Student: The target is a YlxR domain-containing protein: MKQKKTPMRKSLVSNEQFPKKDLLRIAYNKEGEISIDPSGKAHGRGAYIAILNKEAREAKKKRVFDRAFQTKIADEFYDELITYVEHLVARRELESATYSADLAPDYD

The starting binder is a nanobody: QLQLVESGGGLVQAGGSLRLSCTASGSTKVIGWFRQGPGKEREFVAYITVIFGEIYYADSVKGRFTISRDNAKNTLYLQMNSLKSEDTAVYYCAAVPVGPDVKVVWGKGTRVTVSS

Where do they meet?

Tutor: Mainly along a target helix that carries Y84, E86, H87, A90, R91, E93, L94 and E95, mixing greasy side chains with charged ones. Numbering is sequential along each chain and follows no antibody scheme. The complexes are computer models, and every binding outcome is a prediction drawn from them rather than a measurement.

Student: What happens with V to I at position 96 of the binder?

Tutor: V96 rests against target A90. The swap is predicted to impair binding, and the mutant has no reliable placement on the target. There may be little room for an extra carbon. The starting design remains the parent sequence, the best so far, on which each mutant is built.

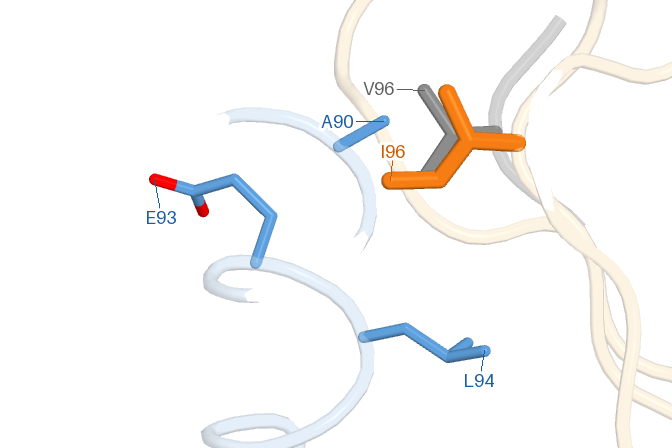
V to I at position 96 near target A90, E93 and L94, with the old side chain gray, the new one orange and target residues blue. Dashes in these pictures mark polar contacts in a single prediction; a bond that most other predictions lack is treated as absent in the text.

Student: How about G to E at position 32 with Y to D at position 47?

Tutor: G32 grazes target L94, while Y47 lies against target R91, L94 and E95 and hydrogen-bonds to E95. The pair is predicted to impair binding severely, leaving no trustworthy pose. Losing the ring and putting acids near a leucine could both be costly.

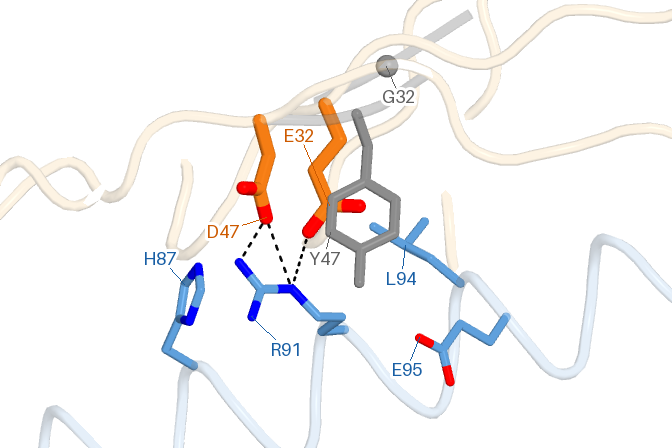
G to E at position 32 and Y to D at position 47, with target R91, L94 and E95.

Student: And K to Y at position 29 with F to L at position 52?

Tutor: K29 touches target A90, and F52 sits against target Y84 and H87. Predicted binding is about unchanged, so the parent sequence stays. In a shifted pose, Y29 meets target E86, H87 and A90, while L52 has no stable contact. A gain may be cancelling a loss.

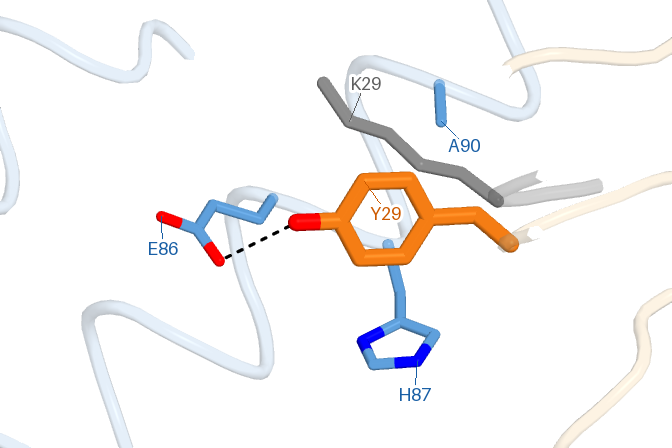
K to Y at position 29, with target E86, H87 and A90.

Student: What does K to Y at position 29 do alone?

Tutor: Replacing just that lysine beside target A90 is predicted to improve binding, and this mutant becomes the parent sequence. Y29 keeps the A90 contact and adds packing and a hydrogen bond with target E86. Binder V96 also gains target E93, and binder V102 gains target V89. The ring probably covers the helix better than a flexible lysine, which suggests that L52 offset the benefit earlier.

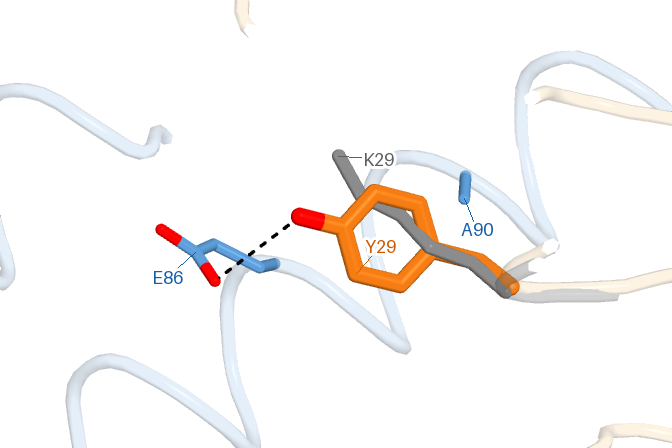
K to Y at position 29, with target E86 and A90.

Student: What about F to I at position 52 with V to F at position 96?

Tutor: F52 contacts target Y84 and H87, and V96 now contacts target A90 and E93. Together the swaps are predicted to impair binding greatly, and no dependable pose emerges. Crowding at 96 would fit the earlier isoleucine result, but the ring at 52 is gone too.

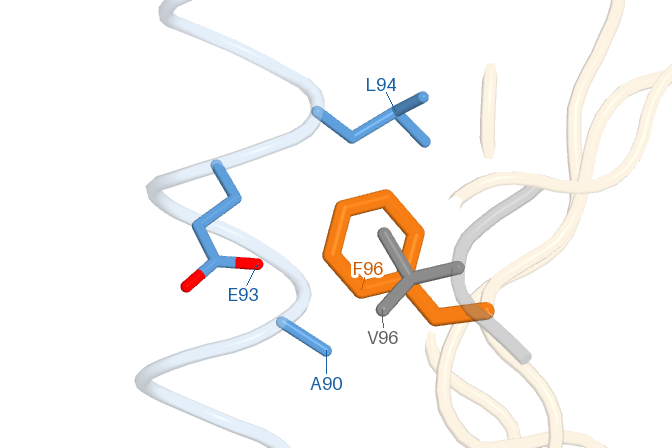
V to F at position 96, with target A90, E93 and L94.

Student: And D to N at position 101 with K to P at position 103?

Tutor: D101 has no lasting target contact, and K103 only brushes target E93. This mutant is predicted to impair binding. N101 skims target N53, P103 makes no steady contact, and binder V102 loses target V89 and E93. Proline may bend the loop and pull its neighbor away, though its effect isn't isolated.

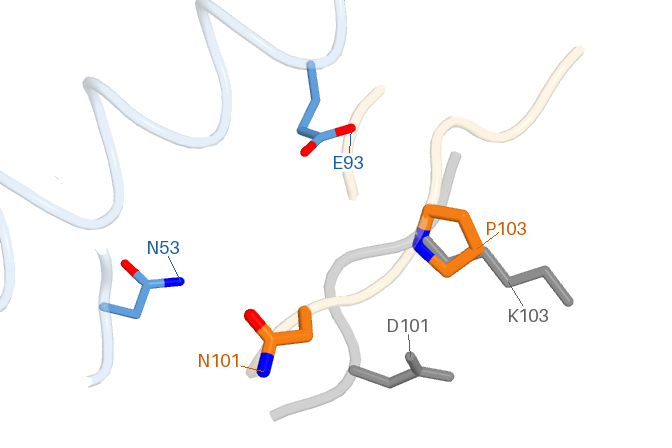
D to N at position 101 and K to P at position 103, with target N53 and E93.

Student: What comes of G to E at position 32 with F to Y at position 52?

Tutor: G32 just reaches target L94, and F52 leans on target Y84 and H87. The prediction is impaired binding. Y52 keeps both partners. E32 presses on target L94, while binder F34 and Y47 lose that leucine and Y47 loses its hydrogen bond to target E95. The glutamate seems to displace its neighbors.

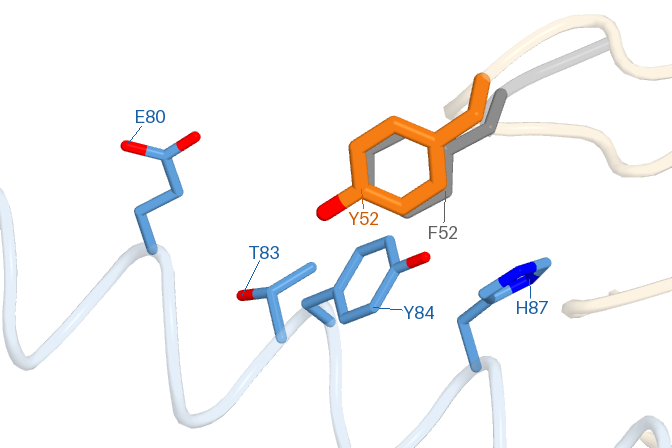
F to Y at position 52, with target Y84 and H87.

Student: What about E to T at position 54?

Tutor: E54 hydrogen-bonds to target H87 and forms a salt bridge with target R91. Threonine is predicted to impair binding. It makes only glancing contact with R91, presumably because it lacks both the reach and the negative charge.

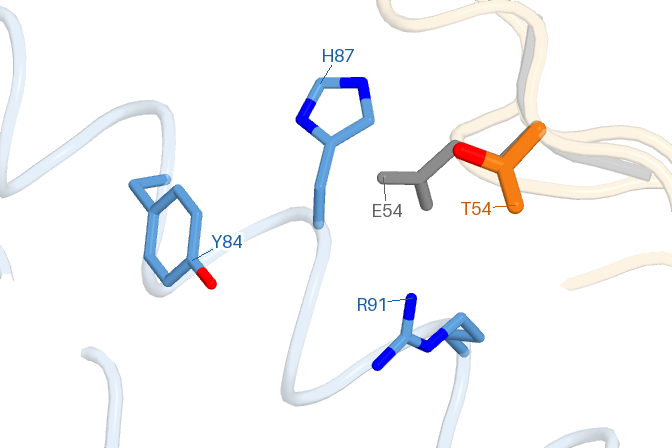
E to T at position 54, with target H87 and R91.

Student: And Y to E at position 47 with E to N at position 54?

Tutor: Y47 covers target R91, L94 and E95, and E54 holds target H87 and R91. These swaps are predicted to impair binding. E47 forms a salt bridge with R91 but sits near the like charge of E95, and N54 has no steady partner. The relocated bridge apparently cannot repay what is lost.

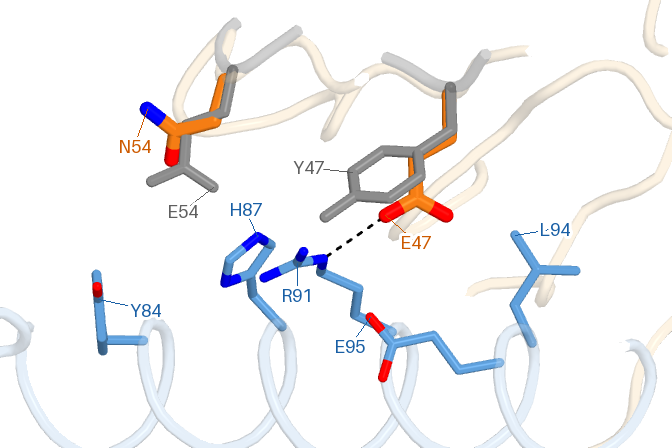
Y to E at position 47 and E to N at position 54, with target H87, R91 and E95.

Student: How does F to K at position 52 fare with V to L at position 102?

Tutor: F52 meets target Y84 and H87, and V102 meets target V89 and E93. The combination is predicted to impair binding sharply. Without a credible pose, contacts can't explain why, though lysine is plausibly a poor substitute beside two target rings.

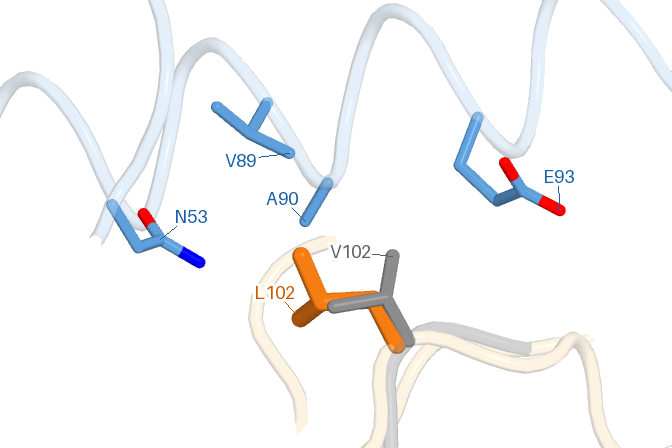
V to L at position 102, with target V89 and E93.

Student: What about Y to E at position 47 with A to V at position 95?

Tutor: Y47 spans target R91, L94 and E95, while binder A95 grazes that leucine. Binding is predicted to be impaired. V95 still only grazes it, and E47 again pairs with R91 close to the acidic E95. Despite new contacts elsewhere, binder T49 loses target H87 and R91, and binder E54 loses its hydrogen bond to H87. An acid seems ill suited to position 47, though it never appears alone.

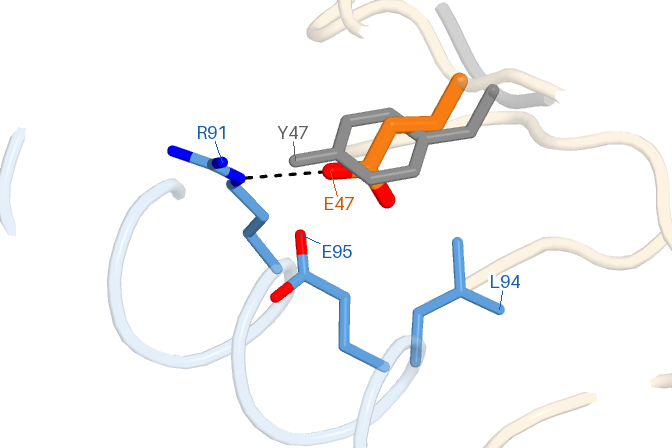
Y to E at position 47, with target R91, L94 and E95.

Student: And F to S at position 52?

Tutor: That removes the ring lying against target Y84 and H87, and is predicted to impair binding. S52 finds no stable partner, binder T49 slips off target H87 and R91, and the hydrogen bond from binder E54 to H87 disappears. The ring probably helps seat those neighbors as well.

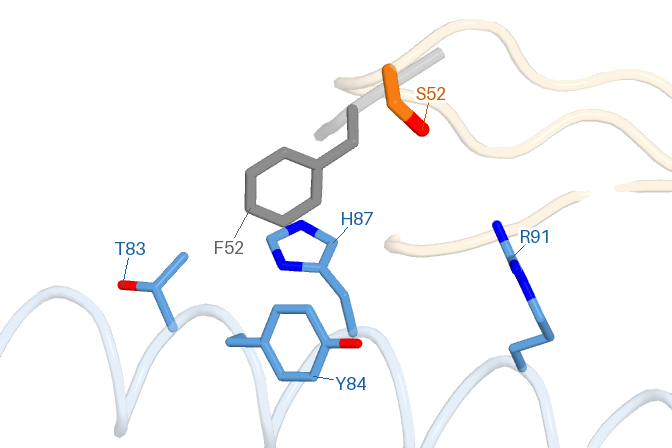
F to S at position 52, with target Y84, H87 and R91.

Student: What happens with T to A at position 28 and F to Y at position 52?

Tutor: T28 has no regular target contact, and F52 adjoins target Y84 and H87. The pair is predicted to improve binding, so both swaps enter the parent sequence. A28 stays uninvolved and Y52 keeps the same partners, while binder R42 gains target L103 and binder V96 gains target L94. Neither swap earns sole credit, but the result points toward E32 as the problem in the earlier Y52 mutant.

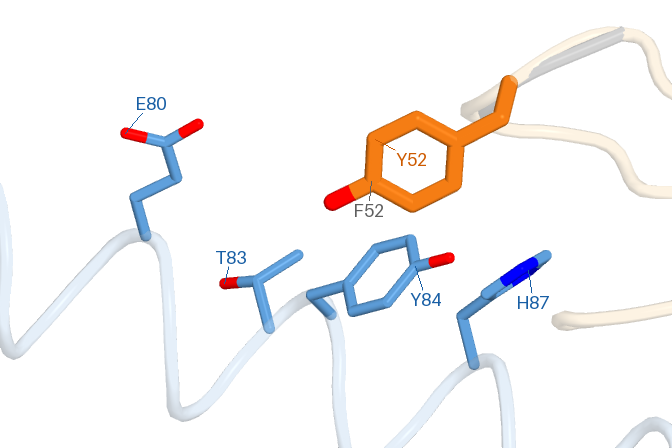
F to Y at position 52, with target T83, Y84 and H87.

Student: How about Y to H at position 47 with Y to Q at position 52?

Tutor: Y47 contacts target R91, L94 and E95, and Y52 contacts target Y84 and H87. This mutant is predicted to impair binding heavily. H47 keeps the packing but not the hydrogen bond to E95. Q52 hydrogen-bonds to H87 but gives up Y84, and binder T49 and E54 lose contacts too. Smaller polar side chains apparently can't replace both tyrosines.

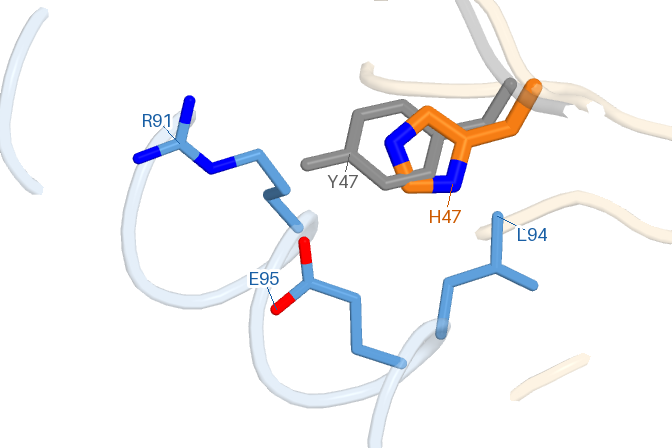
Y to H at position 47, with target R91, L94 and E95.

Student: And Y to H at position 29 with A to L at position 94?

Tutor: Y29 lies on target E86 and A90, and binder A94 lightly touches target L94. Predicted binding is essentially level, and neither swap is kept. H29 retains the packing without the hydrogen bond to E86. The new leucine meets target L94, but binder F34 and V104 lose it, so contacts may simply be traded.

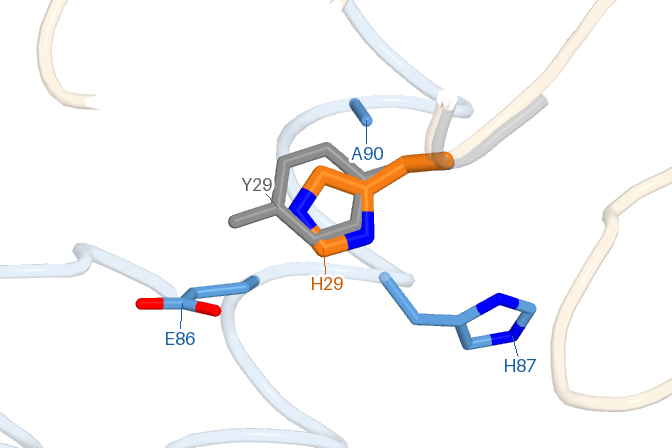
Y to H at position 29, with target E86, H87 and A90.

Student: What about D to N at position 101 with K to R at position 103?

Tutor: D101 lacks a steady partner, and K103 skims target E93. These swaps are predicted to improve binding, and both join the parent sequence. The contacts don't explain it: N101 and R103 behave much like their predecessors, and binder R42 loses target L103. Removing a negative charge near an acidic surface might help. Since N101 also accompanied proline earlier, the predictions prefer arginine to proline at 103.

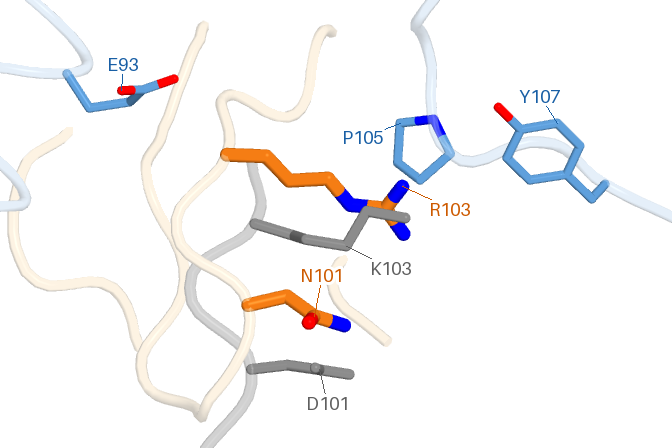
D to N at position 101 and K to R at position 103, with target E93, P105 and Y107.

Student: Which design comes out best overall?

Tutor: That mutant, which is predicted to bind far better than the start. It carries T to A at position 28, K to Y at position 29, F to Y at position 52, D to N at position 101 and K to R at position 103.

Its sequence is: QLQLVESGGGLVQAGGSLRLSCTASGSAYVIGWFRQGPGKEREFVAYITVIYGEIYYADSVKGRFTISRDNAKNTLYLQMNSLKSEDTAVYYCAAVPVGPNVRVVWGKGTRVTVSS

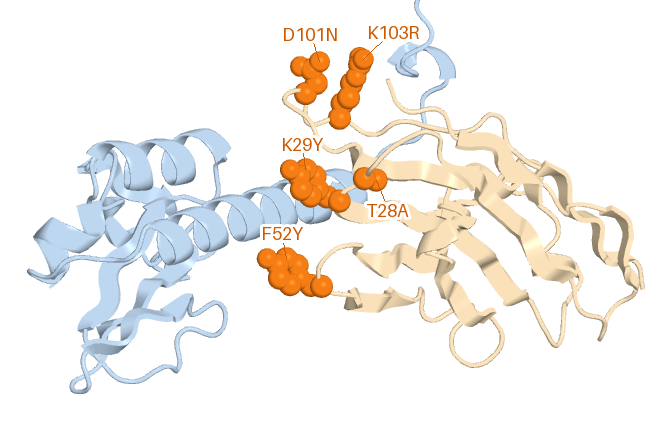
The whole final complex, with the target pale blue, the binder pale orange and side chains that differ from the start as orange spheres.

Student: So what does this target want from a binder?

Tutor: The predictions favor aromatic side chains along its helix: tyrosine at 29 for target E86 and A90, tyrosine at 47 for target R91, L94 and E95, and tyrosine or phenylalanine at 52 for target Y84 and H87. They also favor glutamate at 54, which joins binder T49 in engaging target H87 and R91. Binder V30, F34, V96, V102, V104 and W106 supply a hydrophobic surface for the target stretch from V89 to A97.

They argue against enlarging binder V96, shortening E54 or removing the ring at 52. Acids at 32 or 47 and proline at 103 also look best avoided, though that evidence comes only from paired swaps.